# Interface replacements in an antibody Fv against a Bacillales helix-turn-helix protein

The starting design was an antibody Fv whose heavy chain (HC) and light chain (LC) sat across helices and connecting loops of a helix-turn-helix protein from Bacillales. Every structure and outcome here was predicted, and no binding measurements were involved.

Target sequence, possibly a single domain: MERKCILGEILREENLTQTKLAEISGVPQSAVSRYSKGQSRLYDINHLFALAKALDRSIEDLFAEEQ

Starting design: VH: EVQLVESGGGLVQPKGSLKLSCAASGFTFSDYAMNWVRQAPGKGLEWVARIQDKSQNYATYYADSVKDRFTISRDDSQSMLYLQMNNLKTEDTAMYYCVREPKYDRFGPTRRVFEYWGQGTLVTVSA VL: DIQMTQSTSSLSASLGDRVTISCRASQDIYLRLNWYQQKPDGTVKVLIYYASRLQSGVPSRFSGSGSGTDYSLTISNLEQEDIATYFCQQVLLFPLTFGGGTKLEIK

Predicted structure:
């Protein structure tokens, strides 16, 4: 069972830009962009906690099962 | 029926301490983020502190004016929210409200909505 | 911090009127704007969230609009029970700041 980061879908649903999320979370915009593409398998744990906190989500909910 | 009942307010001298409590009932307390909001006499509303639900690892947030002096905490087994207030100042004088947000919904938009408010408990900081 | 300005601190209107209360943010808040009603007895309830979404149980004569930095609450067919102070709140960034409030009175 593979999972992918759904940050890109979350940004669209929440009507937020990658740049604004980077500002809110303190995560570099380049990392936000890379995670948003949904193909990375490596994530900085501190980025995950910061993104989750910024988005009011659990870390698990930043990811979904691939179809 | 959702109920939030604050207690622990009173008269305290500057630099003193006070611990506020909020007893919650009518819902599964652990599923909800909780807040303290205050209102100085004759003034507007000011957000004070927030603590997330269990699913979001109880993350905490503070207004700059209270950071390092106030501590928000919760006891989900007793359905209680707390605010420990240390080094109190006269500008902390206010009615303090316990406030509940909506239940976390991973499929919906982020909702930082202050849905339910308690009756408040009055804190007076005076020499 | 994001400052929220309600330029009108008090407003008088007649029963049946349409009133509009304005709220301005110091930066774009991406529709993260809520409206609250505080009755004279101090009780508070949410009316509108995400700028324009009506909270369950709130009469449809309340509506919200706006985007970017400029937001409004509109009350159609003003009723006696609408005597209250109305606050906007941004929820994009911490601290979750409120506007200064607009007190509505019926003349």
């Amino acid at each position: 069972m593979e999972r992918k980061c759904i940050l890109g879908e979350i940004l669209r649903e929440e009507n937020l830009t990658q740049t604004k999320l980077a500002e809110i979370s303190g995560v570099p915009q380049s990392a936000v962009s890379r995670y948003s593409k949904g193909q990375s398998r490596l994530y900085d744990i501190n980025h995950l906690f910061a993104l989750a906190k910024a988005l009011d989500r659990s870390i698990e909910d930043l990811f979904a099962e691939e179809q | 029926e959702v109920q939030l009942v604050e207690s622990g307010g009173g008269l305290v001298q500057p630099k003193g301490s006070l611990k506020l409590s909020c007893a919650a009932s009518g819902f599964t307390f652990s599923d909800y983020a909780m807040n303290w909001v205050r209102q100085a006499p004759g003034k507007g509303l000011e957000w004070v502190a927030r603590i997330q639900d269990k699913s979001q690892n109880y993350a905490t947030y503070y207004a700059d004016s209270v950071k390092d002096r106030f501590t928000i905490s919760r006891d989900d087994s007793q359905s209680m929210l707390y605010l420990q207030m240390n080094n109190l100042k006269t500008e902390d004088t206010a009615m303090y409200y316990c406030v509940r947000e909506p239940k976390y919904d991973r499929f919906g938009p982020t909702r930082r909505v202050f849905e339910y408010w308690g009756q408040g408990t009055l804190v007076t900081v005076s020499a | 911090d994001i400052q929220m300005t309600q330029s009108t601190s008090s407003l008088s209107a007649s029963l049946g009127d349409r009133v509009t209360i304005s709220c301005r943010a110091s930066q774009d808040i991406y529709l993260r704007l809520n409206w609250y009603q505080q009755k004279p007895d101090g009780t508070v309830k949410v009316l509108i969230y995400y700028a324009s979404r009506l909270q369950s149980g709130v009469p449809s004569r309340f509506s919200g609009s706006g985007s970017g930095t400029d937001y409004s609450l509109t009350i159609s067919n003003l009723e006696q029970e609408d005597i209250a102070t109305y606050f906007c709140q941004q929820v994009l960034l911490f601290p979750l700041t409120f506007g200064g409030g607009t007190k509505l009175e019926i003349k």

Numbering is sequential along each chain, and residues without an HC or LC label belong to the target.

The HC surrounded D56, with salt bridges from HC R50 and HC R112 and a hydrogen bond from HC Q52. HC Y104 and HC R106 reached D61. LC R32 paired with E14, LC Y30 lay against L16 and K20, and LC L92 and LC L93 covered I24. Each step modified the best design so far, called the template, and was compared with it.

## 1. LC Y30F, R32H, Y50F and L92T

LC Y30 had contacted L16 and K20, LC R32 had bridged to E14, LC Y50 had grazed E14 and N15, and LC L92 had met I24. The variant ranked far worse and had no reliable placement. Histidine, shorter than arginine and mostly neutral, may have served E14 poorly, but its effect was not isolated.

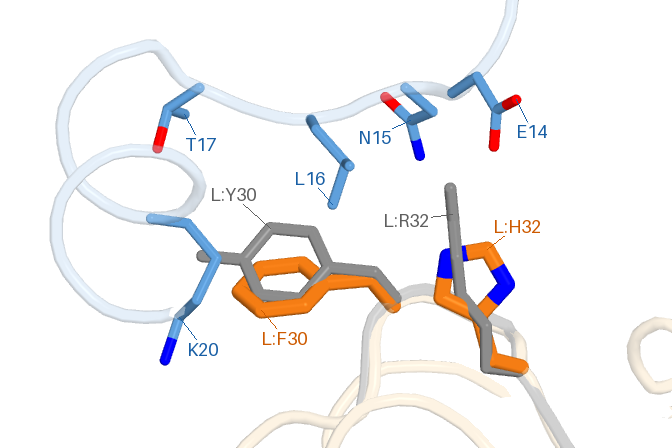
LC Y30F and LC R32H are laid onto the template's pose near E14, L16 and K20, with old side chains gray, new ones orange and target residues blue. Here and below, any dashes link polar atoms that lie close in one sampled model; only those that persist from model to model count as bonds in the text.

## 2. HC Q56Y and LC L93V

HC Q56 had rested on D56 and R57, hydrogen bonding to the R57 backbone, while LC L93 had touched I24. The modelled interface deteriorated sharply. The Fv shifted, putting HC Y56 against K53 and D56, and LC V93 against E13 and E14. The bulky ring may have fitted the original arrangement badly.

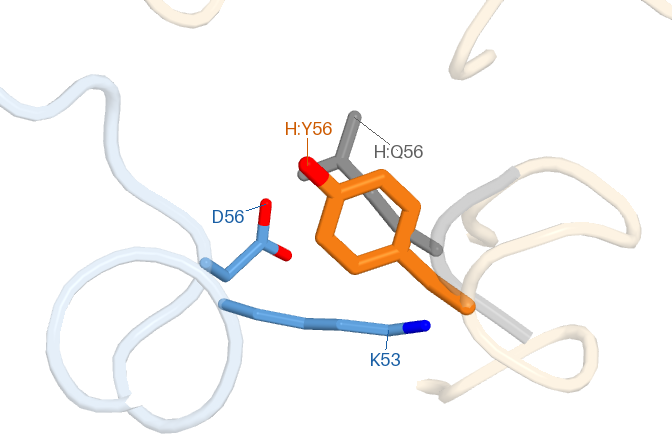
HC Q56Y is shown beside K53 and D56.

## 3. HC Q56F, P109V and R112K with LC L92A

HC R112 had held both the D56 carboxylate and the A54 backbone. HC Q56 had contacted D56 and R57, HC P109 had brushed E14, and LC L92 had covered I24. This combination ranked far worse. No dependable pose emerged, perhaps because lysine could not make both bonds of arginine's broad guanidinium group.

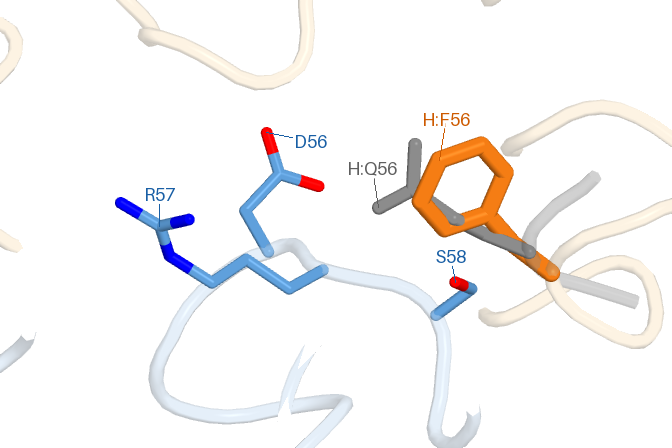
HC Q56F appears with D56, R57 and S58.

## 4. HC R112K and LC R32N

Both arginines had combined a backbone hydrogen bond with a salt bridge, HC R112 to D56 and LC R32 to E14. The modelled interface deteriorated greatly, leaving the Fv's position uncertain. Disturbing both acidic sites was probably too costly, even with a positive charge kept at HC 112.

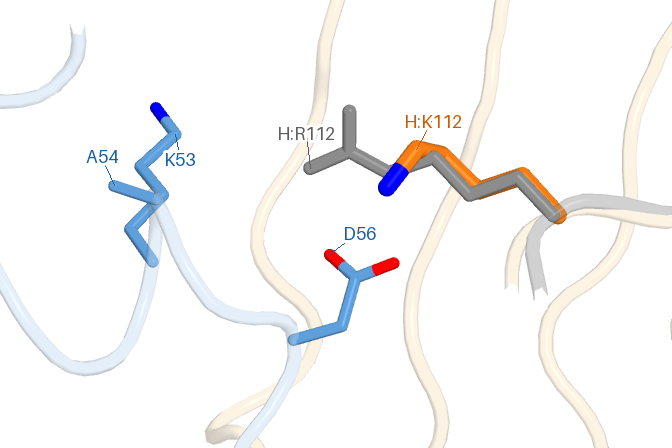
HC R112K is laid onto the template's pose near K53, A54 and D56.

## 5. HC Y104R and LC L93D

HC Y104 had lain against R57 and hydrogen bonded to D61, and LC L93 had touched I24. The pair ranked better and entered the template. HC R104 bonded to the D56 backbone, while LC D93 stayed on I24. Elsewhere, HC Q56 gained a bond to the S58 backbone and LC L92 reached K20, although LC R32 lost its E14 salt bridge. The added backbone bonds may have secured the target loop.

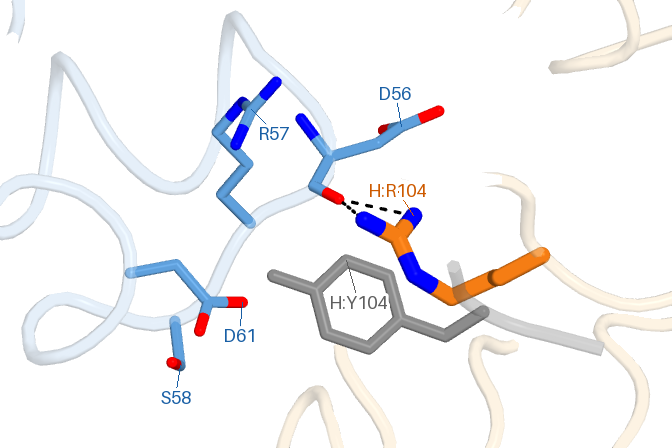
HC Y104R is shown among D56, R57, S58 and D61.

## 6. HC Q52E, S55N, Q56D and F107N

HC Q52 had bonded to D56, and HC Q56 to the R57 and S58 backbone. HC S55 had skimmed S58, and HC F107 had covered I10, E13 and R57. The result ranked far worse, with no trustworthy pose. Repulsion between D56 and the two new carboxylates was a plausible cause.

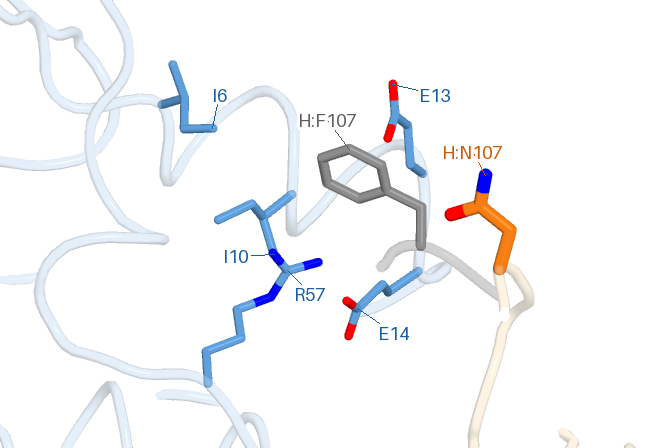
HC F107N is laid onto the template's pose near I10, E13 and R57.

## 7. HC F107N and R112E

HC F107 had leaned on I10, E13 and R57, while HC R112 had gripped A54 and D56. The modelled interface deteriorated severely, and the Fv could not be placed reliably. Reversing the charge facing D56 probably turned attraction into repulsion, though losing the phenyl ring may have contributed.

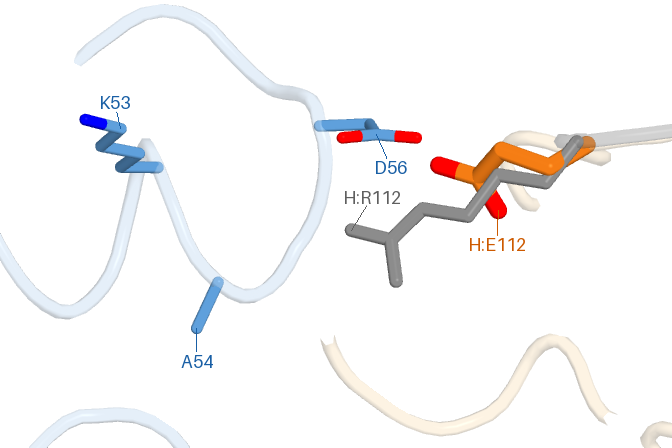
HC R112E is laid onto the template's pose beside K53, A54 and D56.

## 8. HC R104D and LC D93Y

In the template, HC R104 bonded to the D56 backbone and LC D93 touched I24. The variant ranked far worse. It adopted another pose, with LC Y93 against E9, I10 and E13 and no lasting contact for HC D104. An acid near D56 and D61 may have disfavored the earlier arrangement.

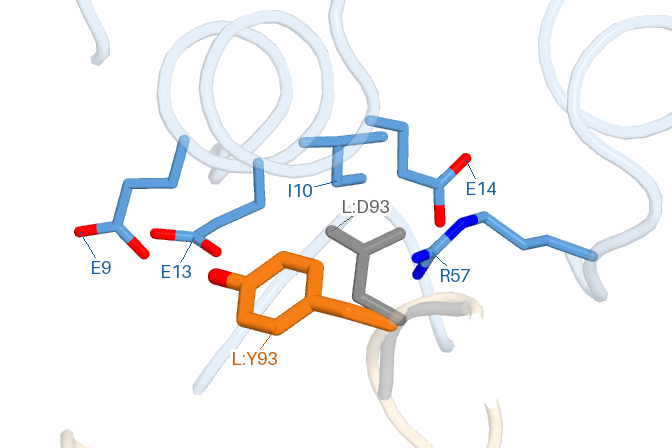
LC D93Y appears with E9, I10 and E13.

## 9. HC R111P and LC D93I

HC R111 had bridged to E14 and touched D56, close to the like charge of R57, while LC D93 had met I24. This pair ranked worse. HC P111 made no persistent contact, LC I93 remained on I24, and HC R104 picked up a bridge to E14. HC Q56 lost its S58 bond. Proline may have constrained CDR-H3, or aspartate may have suited LC 93 better.

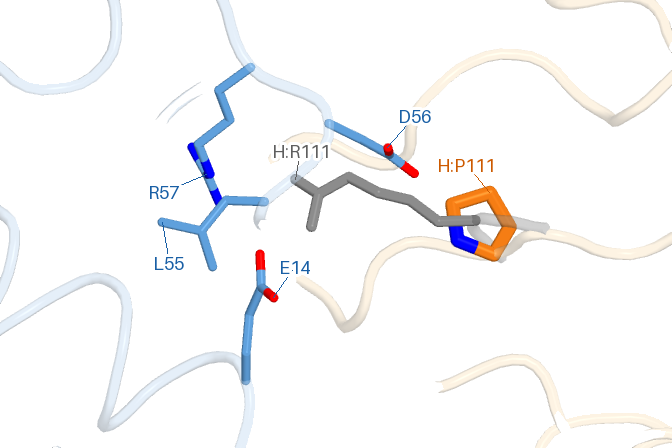
HC R111P is shown near E14, D56 and R57.

## 10. HC R111Y and LC R32K

HC R111 had paired with E14 while lying near R57, and LC R32 had bonded to the E14 and N15 backbone. The modelled interface improved, and both replacements were carried forward. HC Y111 had no stable contact, but LC K32 now bridged to E14 and touched L16, and HC R106 regained its D61 bridge. The pair possibly relieved repulsion from R57 while keeping a partner for E14.

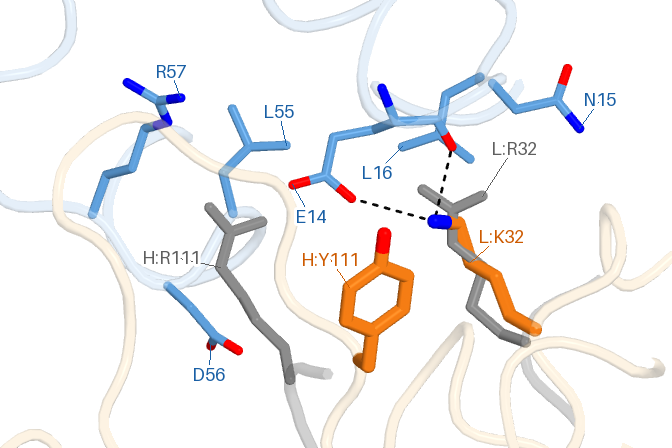
LC R32K and HC R111Y appear with E14, L16, D56 and R57.

## 11. HC F107H with LC Y30K, L31I and L92Y

LC Y30 had rested on L16 and, with LC L92, on K20. HC F107 had only grazed E13 and R57, as LC L31 had N15. The set ranked far worse and yielded no convincing pose. A positive charge and a bulky ring beside K20 could have caused repulsion and crowding.

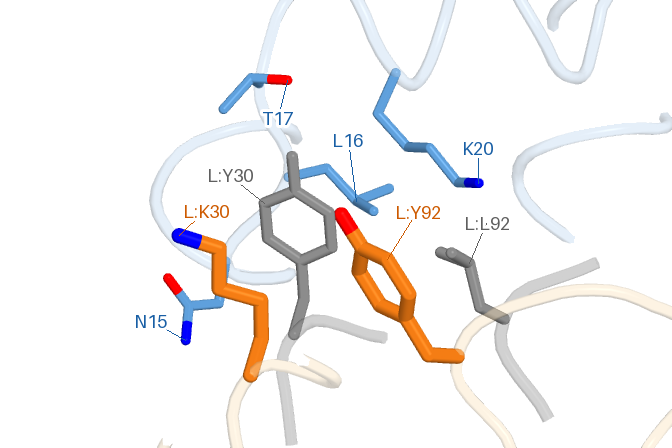
LC Y30K and LC L92Y are shown around L16, T17 and K20.

## 12. HC F107Y and E115A

HC F107 had lightly touched E13 and R57, and HC E115 had no regular target partner. The ranking was essentially unchanged, so the template stayed. HC Y107 made a backbone hydrogen bond to R57, and HC A115 remained out of contact. Both side chains seemed peripheral in this template.

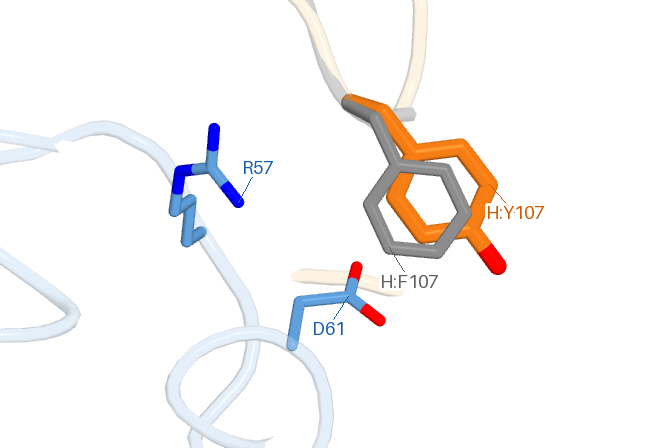
HC F107Y appears beside R57 and D61.

## 13. HC R106H and LC Y30A

HC R106 had bridged to D61, and LC Y30 had covered L16 and K20. The variant ranked about level and was not kept. HC H106 only brushed R57 and D61, while LC A30 and LC D28 made backbone hydrogen bonds to N15 and K20, respectively. These may have offset the lost bridge and ring contacts.

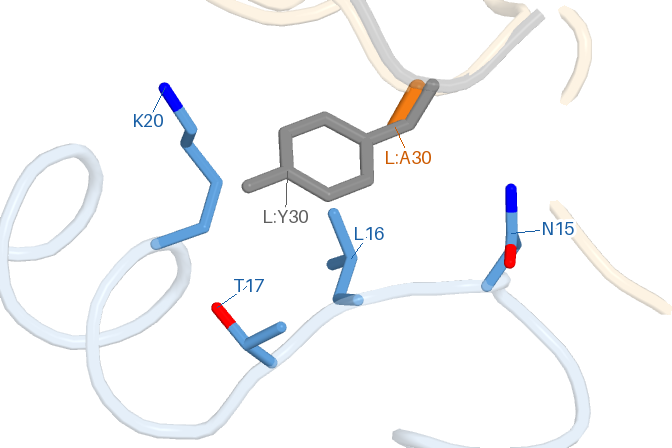
LC Y30A is shown with N15, L16 and K20.

## 14. HC F107E and T110S

HC F107 had skimmed E13 and R57, and HC T110 had hydrogen bonded to E14 and D56. The modelled interface held roughly steady, and the template was retained. HC E107 just reached E13. HC S110 preserved both bonds, probably because they needed only the backbone and a hydroxyl.

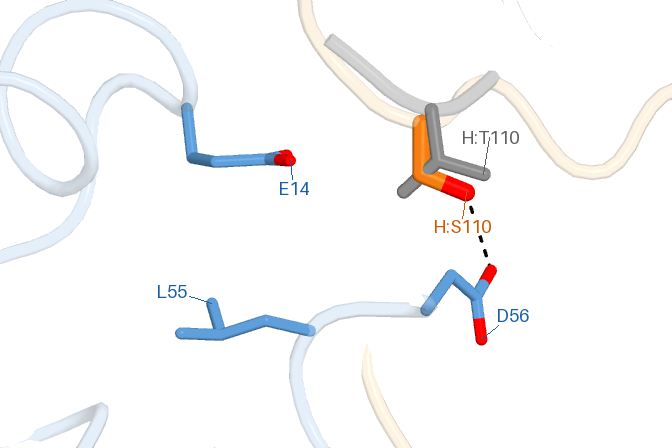
HC T110S appears near E14, L55 and D56.

## 15. HC Q56L and G108L with LC Y30F and K32R

HC Q56 had bonded to the D56 and R57 backbone, and HC G108 had grazed E13 and R57. LC Y30 had lain on L16 and K20, and LC K32 had bridged to E14. The combination ranked better and became the template.

HC L56 lay along D56, R57 and S58, and LC F30 spread over L16, T17 and K20. LC R32 bonded to the E14 and N15 backbone, HC L108 had no consistent contact, and HC R104 let go of D56. Broader nonpolar packing may have outweighed the lost polar bonds, though no single replacement could be credited.

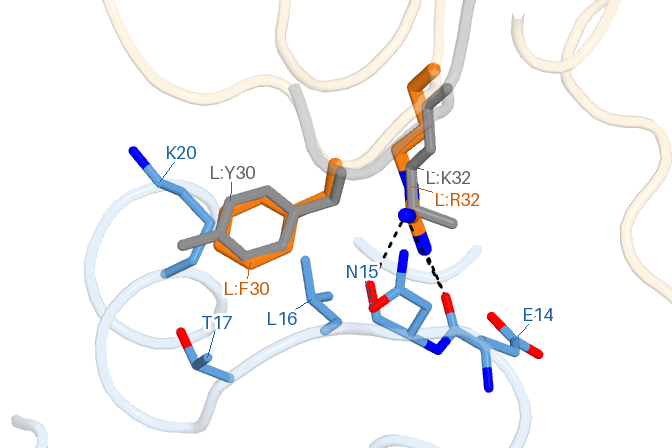
LC Y30F and LC K32R are shown with E14, N15, L16, T17 and K20.

## The resulting design and what the predictions favor

The best design came from step 15: VH: EVQLVESGGGLVQPKGSLKLSCAASGFTFSDYAMNWVRQAPGKGLEWVARIQDKSLNYATYYADSVKDRFTISRDDSQSMLYLQMNNLKTEDTAMYYCVREPKRDRFLPTYRVFEYWGQGTLVTVSA VL: DIQMTQSTSSLSASLGDRVTISCRASQDIFLRLNWYQQKPDGTVKVLIYYASRLQSGVPSRFSGSGSGTDYSLTISNLEQEDIATYFCQQVLDFPLTFGGGTKLEIK

It ranked far better than the start and had a confidently predicted interface. It carried HC Q56L, Y104R, G108L and R111Y, plus LC Y30F and L93D.

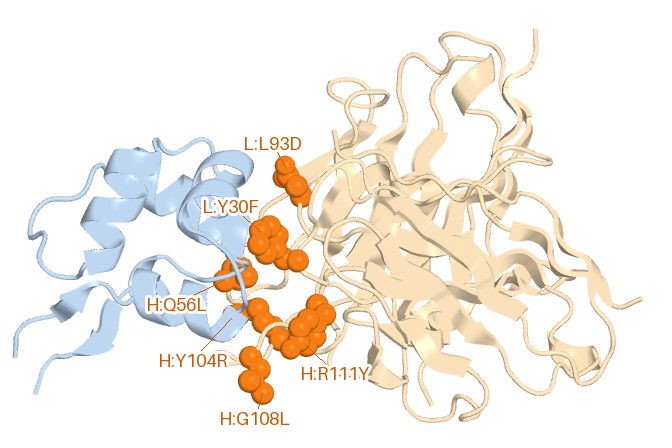
The whole final complex is shown with the target pale blue, the binder pale orange and side chains that differ from the start as orange spheres.

The predictions favor positive charges and hydrogen bond donors around D56: arginine at HC 50 and HC 112, and glutamine at HC 52. Every variant that replaced HC R112 ranked far worse, although each carried other changes. Nearby, the best design used leucine at HC 56 along the target loop, tyrosine at HC 61 against K53, and an apparently less essential arginine at HC 106 facing D61.

On the LC, they favor arginine or lysine at LC 32 beside E14, an uncharged residue such as phenylalanine at LC 30, and leucine at LC 92 with aspartate at LC 93 over I24.

Judging from combined replacements, the predictions argue against acids around D56 (HC 52, 56, 104 and 112), aromatic rings at HC 56, LC 92 or LC 93, proline at HC 111, shorter side chains at LC 32, and a positive charge facing K20.